# Side-chain substitutions in a minibinder against a Vibrio DUF3757 protein

The target is a DUF3757 domain-containing protein from Vibrio.

Target sequence: MKTMLFLFLVLFLSPYALSQKNKDYKNGEELNKLCESGSEYHENRIFDGLSSSEYINWTQVELINASSRYDYSSTMINHAGDEYISCDLIVDYKYNDKRISINSTYLVSLENDQIKSTETSTKKAVRDFIVRVIVN

Starting binder sequence: MSEVLREAEELFSFFLELRAEGGGASSRNPRRFRFDLHKLVALVRQQREEISDEEFRKILERLRKIAEYSDNSTIASYIRRAIAEFERS

A model of the two together, with the target as the first chain:
Amino acid sequence: MKTMLFLFLVLFLSPYALSQKNKDYKNGEELNKLCESGSEYHENRIFDGLSSSEYINWTQVELINASSRYDYSSTMINHAGDEYISCDLIVDYKYNDKRISINSTYLVSLENDQIKSTETSTKKAVRDFIVRVIVN
Amino acid sequence: MSEVLREAEELFSFFLELRAEGGGASSRNPRRFRFDLHKLVALVRQQREEISDEEFRKILERLRKIAEYSDNSTIASYIRRAIAEFERS
């Protein structure tokens, strides 16, 4: 099982790329727009994590800006037979008159444009925010 | 005035400003407005027990007006689902 995972990923990438489905994203600009269109869902999951923390007064968290872009260093990712892209999200918050910027990642399906927010990435973003509040 | 009602009033004022500035705030709703809306819904969900019935009614009325005046069907639908949730509890 362990050594076959790599071969599995390589095989899925090759034939999946050749068999193109209902949507055909041709360039980085289109992939960036796909990332941008889906980022709010991941942002909301991050905020939900902030709202349950005892270490911050989440009512003082304000959004300054958020942007998302396609991660050019990643290839298309096969996950359970679906092809995904990786999106890099940067969120700028204001907290008690201080600016706190958080980086986080999420995946978007190329087949149906569905957002996959991972719990690991969400929890890491929340932890990073809290650490910056505590240290500063 | 409770903190939650104050936040609802501030969100409504923000909505009206966006409508006046853009000619249709829901069609040009900035990401900040949607963030503040999500935040208000979370606040109501968490602090319902600390909000008087009168204040709760006022908060829902503000949300209904936003949904009614919004030309963005996604925002209106989100608000209506939130109101339905709140009224069942």

All structures and binding outcomes described here are computed predictions, not experimental measurements.

## Q46M

With Q46M in its second helix, the binder is predicted to bind more weakly. The original glutamine rests against target W58 and hydrogen-bonds to it. The methionine design cannot be placed reliably on the target, so the loss of that bond is only a possible cause. The starting binder remains the parent sequence.

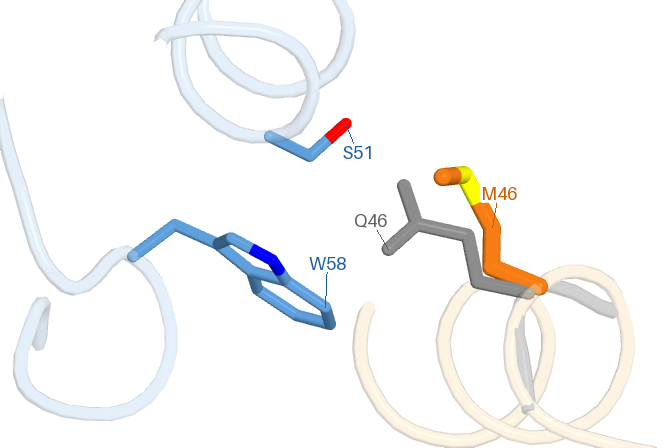
Q46M laid onto the earlier pose near target S51 and W58, with the old side chain gray, the new one orange and target residues blue. Only one of the repeated predictions is pictured each time, with dashes for its possible hydrogen bonds; only those that persist from model to model count as bonds in the text.

## Q46E

Q46E lowers predicted affinity sharply, and its binding mode is also uncertain. Glutamate has the shape of glutamine but carries a negative charge and, like methionine, cannot donate a side-chain hydrogen bond. A neutral amide may therefore matter beside target W58. Q46 stays.

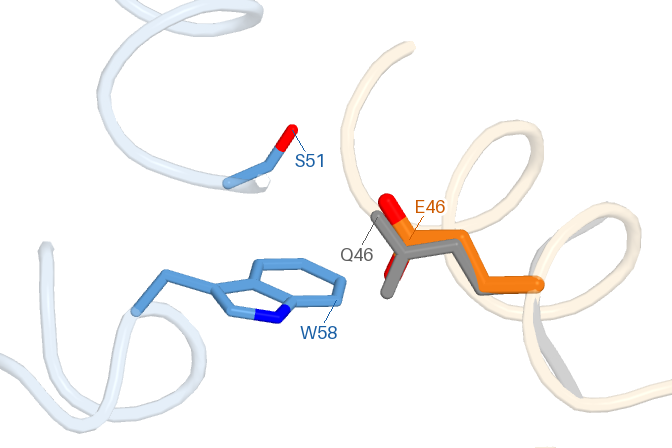
Q46E laid onto the earlier pose, with target S51 and W58.

## R31K

R31K, also in helix 2, is predicted to bind more tightly. Arginine forms a salt bridge with target E43, hydrogen-bonds to S39 and lies against L63 and A66. Lysine leaves L63, keeps the other partners and adds a salt bridge to target E36. Its compact charged tip plausibly suits this acidic patch, and the design becomes the parent sequence.

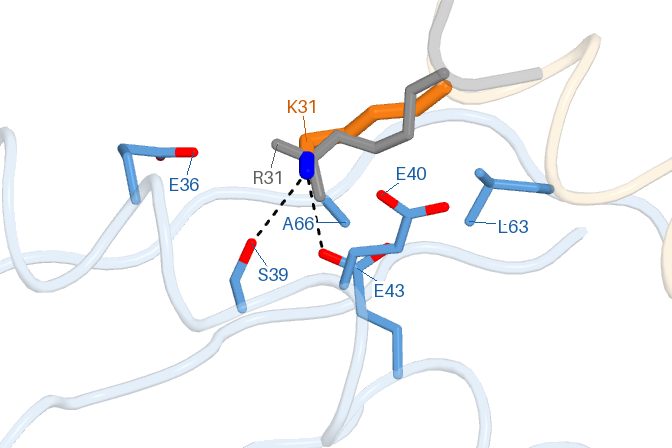
R31K among target E36, S39, E40, E43, L63 and A66.

## K31I

K31I is predicted to be very harmful. Isoleucine touches target E43, N44 and L63 but can make none of lysine's polar bonds. The binder shifts, and its R34 trades a salt bridge with target E40 for one with D48. Nonpolar contact seems a poor replacement for charge here, and K31 is kept.

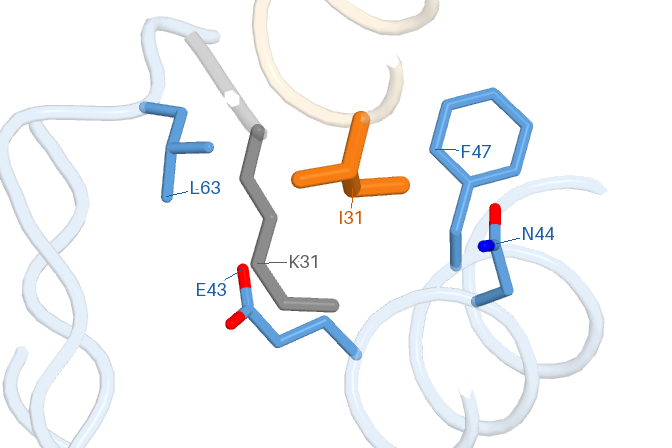
K31I with the old binder laid onto the new pose, near target E43, N44, F47 and L63.

## F35Y

The F35Y design ranks far lower. Phenylalanine, on helix 2, sits in a largely hydrophobic site formed by target F47, V61, E62, L63 and Y93. Tyrosine hydrogen-bonds to Y93 and reaches W58, but the binder moves and its K31 loses target S39 and A66. The site may have little room for the added hydroxyl. The parent sequence is unchanged.

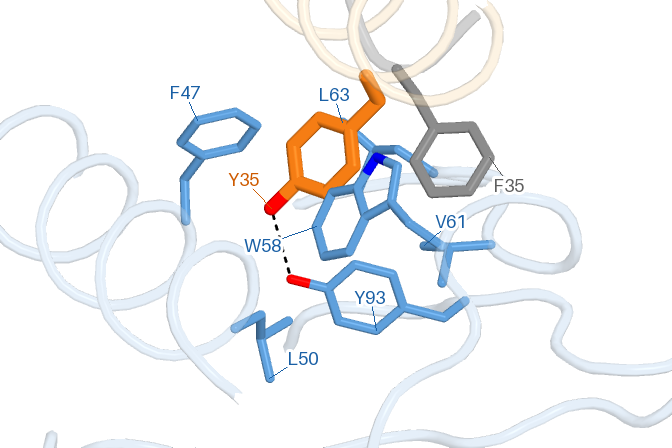
F35Y with the old binder laid onto the new pose, among target F47, L50, W58, V61, L63 and Y93.

## F35I

Predicted affinity is much lower with F35I, and no dependable placement of the binder emerges. Isoleucine is hydrophobic but short and branched, so it probably cannot span the target site from F47 to Y93 as the flat ring does. F35 stays.

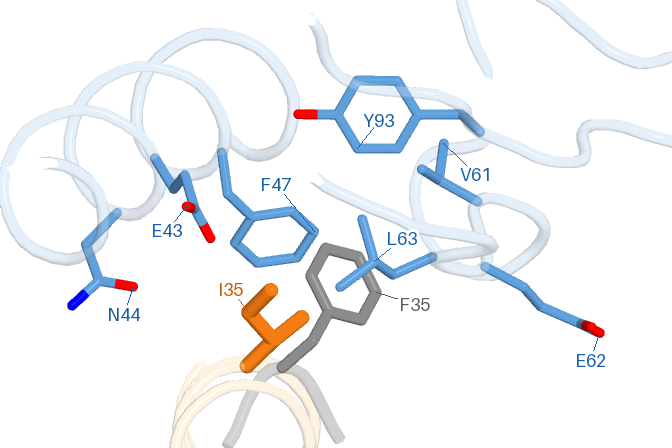
F35I laid onto the earlier pose, with target E43, N44, F47, V61, E62, L63 and Y93.

## K31H, F35S and Q46M

Together, K31H, F35S and Q46M are predicted to bind far more weakly. They remove the lysine beside the target's glutamates, the ring in its hydrophobic site and the amide beside its W58. The pose is uncertain, and the loss cannot be divided among them, although Q46M alone already ranks lower. None is carried forward.

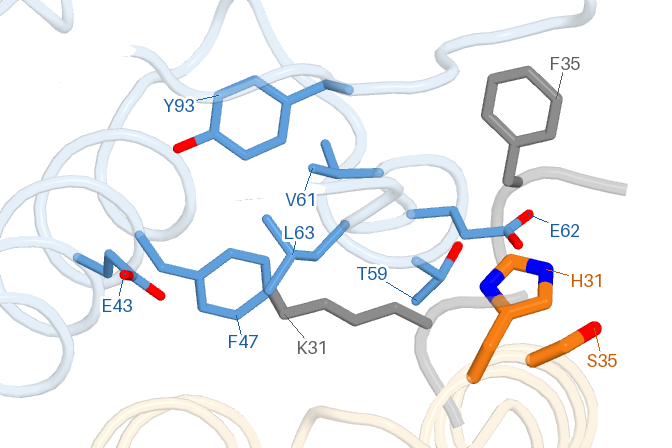
K31H and F35S near target E43, F47, T59, V61, E62, L63 and Y93.

## N29T

N29T is predicted to be harmless, with no clear gain. Neither asparagine nor threonine at this helix 2 position makes a lasting contact with the target, which fits the indifference. The parent sequence keeps N29.

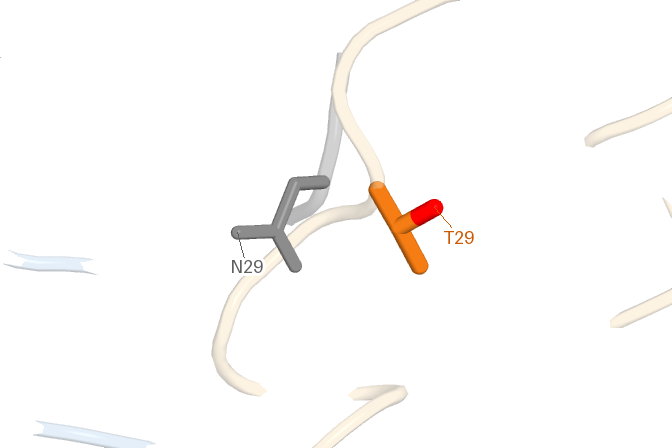
N29T with the old binder laid onto the new pose and no target residue close enough to draw.

## H38R

Predicted affinity is higher with H38R. Histidine, on helix 2, lies against target N44 and F47 and hydrogen-bonds to D48. Arginine keeps both packing partners but hydrogen-bonds to N44 instead, while binder A42 and L43 gain contact with target F47 and T59, respectively. A longer, positive side chain may suit this acidic face and let the helix settle more closely. This design is the new parent sequence.

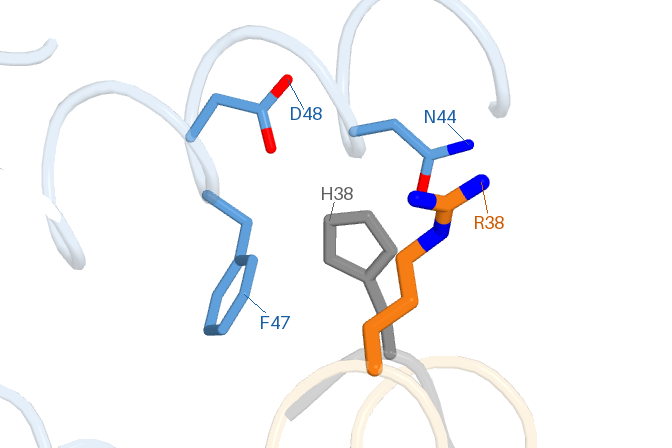
H38R beside target N44, F47 and D48.

## K31Q

K31Q ranks far lower. Glutamine lies against target L63 and A66 and hydrogen-bonds to the A66 backbone, but gives up lysine's bonds to E36, S39 and E43. New salt bridges from binder R34, R38 and R81 do not rescue the design. Polarity without charge appears insufficient at position 31, so lysine stays.

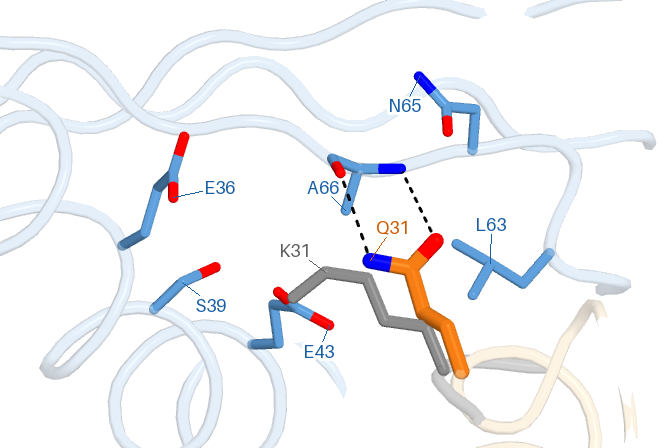
Binder K31Q with target E36, S39, E43, L63, N65 and A66.

## K31R

Restoring arginine with K31R is predicted to weaken binding. This time arginine reaches all of lysine's partners, including target E36, and touches L63 as well, so the E36 salt bridge cannot by itself explain lysine's advantage. Binder R38 loses its hydrogen bond to target N44, which may reflect a less comfortable fit, but the contacts give no firm answer. K31 is retained.

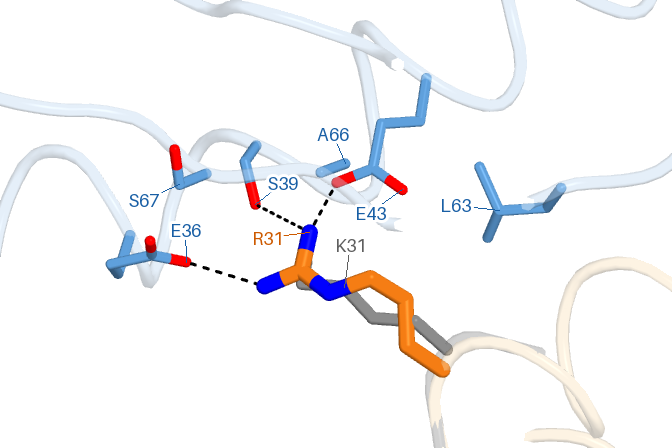
K31R among target E36, S39, E43, L63, A66 and S67.

## F35L

F35L brings a large drop in predicted affinity. Leucine still touches target F47, E62 and L63 but falls short of V61 and Y93, and binder K31 and R38 lose their hydrogen bonds to target S39 and N44. Together with the isoleucine and tyrosine designs, this suggests a site closely matched to a plain aromatic ring. The parent sequence keeps F35.

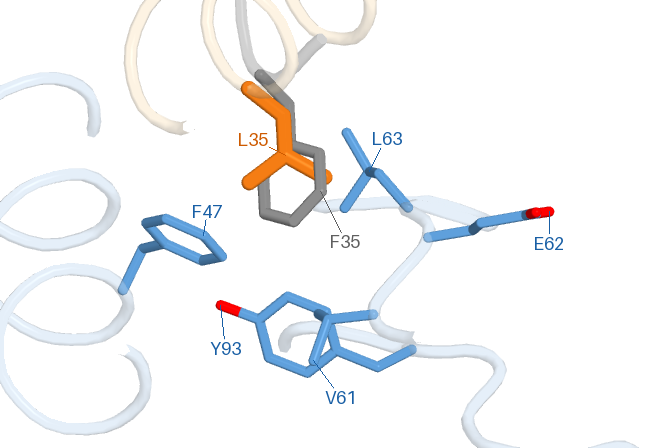
F35L among target F47, V61, E62, L63 and Y93.

## L43F

The L43F design is predicted to bind more weakly. Both side chains pack from helix 2 against target W58 and T59, so the ring finds no new partner. Binder A42 loses contact with target F47, and K31 and R38 lose their hydrogen bonds to target S39 and N44. The rigid bulk may disturb how the helix lies, and the substitution is dropped.

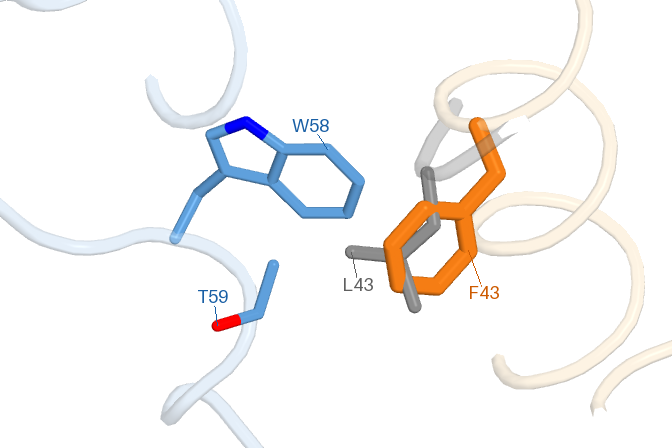
Binder L43F against target W58 and T59.

## L16E, L43M and T74K

The combination of L16E, L43M and T74K ranks higher. Positions 16 and 74, in helices 1 and 4, have no persistent target contact before or after, and methionine keeps leucine's partners, target W58 and T59. Binder Q46 now hydrogen-bonds to the backbone of target I56 and W58, and binder E3 to target T59, while binder K39 loses target F47 and its bond to the T59 backbone. Methionine's flexibility may ease this rearrangement, but no substitution can be credited alone. All three enter the parent sequence.

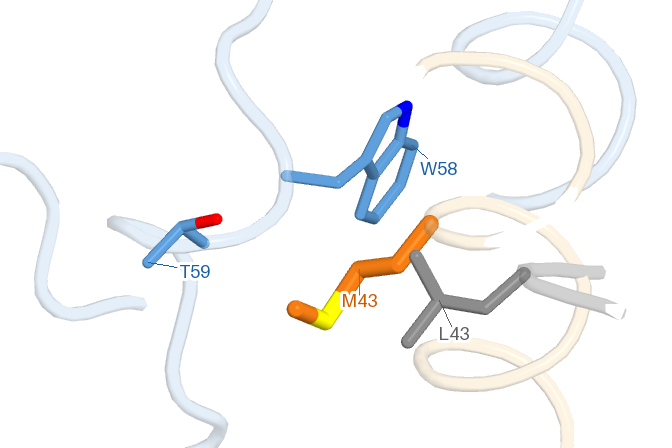
L43M against target W58 and T59.

## K31M

K31M is predicted to be harmful. Methionine is long and flexible like lysine but uncharged, and it lies against target L63, N65 and A66 without the bonds to E36, S39 and E43. Binder R38 and Q46 also lose hydrogen bonds. Reach alone seems unable to replace the positive charge, and K31 remains.

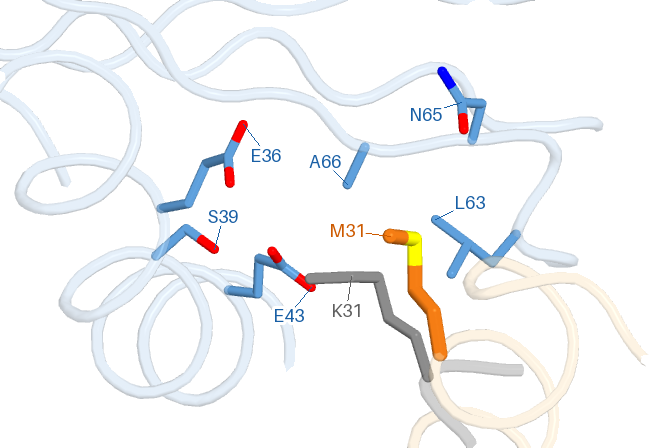
K31M with target E36, S39, E43, L63, N65 and A66.

## N29E

With N29E, the binder is predicted to bind more tightly. Like asparagine, glutamate has no stable contact with the target. Elsewhere, binder R34 gains a salt bridge to target E43, R38 a hydrogen bond to the backbone of target N44, and Y78 one to target E40, while binder E3 loses its bond to target T59. Since threonine makes no difference here, the charge may act indirectly, perhaps by steadying the binder's arginine-rich helix, but the contacts do not establish this. The substitution is kept.

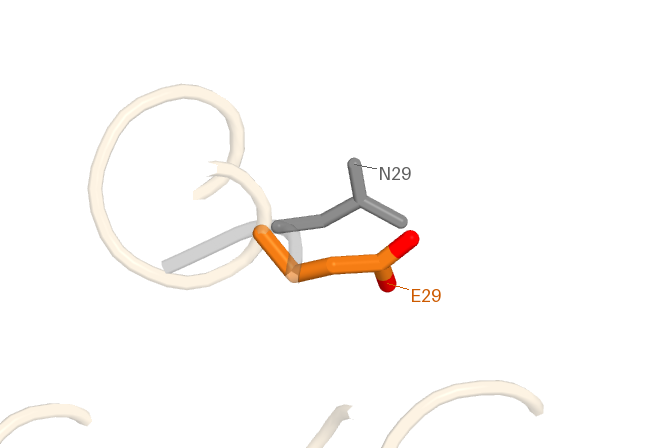
N29E, with no target residue close enough to draw.

## The final design

The N29E design is the best overall. It carries L16E, N29E, R31K, H38R, L43M and T74K, ranks far above the starting binder and has a confidently predicted interface.

Final binder sequence: MSEVLREAEELFSFFEELRAEGGGASSREPKRFRFDLRKLVAMVRQQREEISDEEFRKILERLRKIAEYSDNSKIASYIRRAIAEFERS

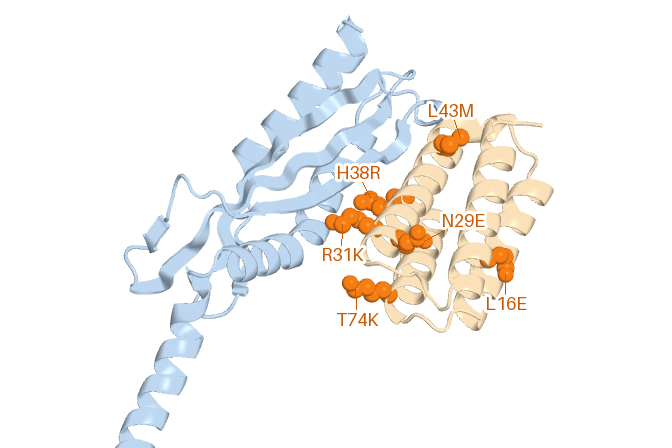
The whole final complex, with the target pale blue, the binder pale orange and side chains that differ from the start as orange spheres.

## What this target wants from a binder

The predictions favor an interface carried by helix 2, with phenylalanine at position 35 filling the site formed by target F47, V61, E62, L63 and Y93. Smaller aliphatic side chains and tyrosine are strongly disfavored there.

Along the target's acidic face, they favor positive charge. Lysine at binder position 31 pairs with target E36 and E43 and outranks arginine, with uncharged residues best avoided. Arginine is preferred to histidine at position 38, beside target N44, F47 and D48. Binder R34 pairs with target E40 and E43, and binder K39 hydrogen-bonds to the backbone of target V61, though neither is tested by substitution.

Around target W58, the predictions favor glutamine over methionine or glutamate at binder position 46, and leucine over phenylalanine at position 43. Methionine at 43 is supported only in combination with E16 and K74. Outside the contact surface, glutamate is favored at binder position 29, apparently for an indirect effect.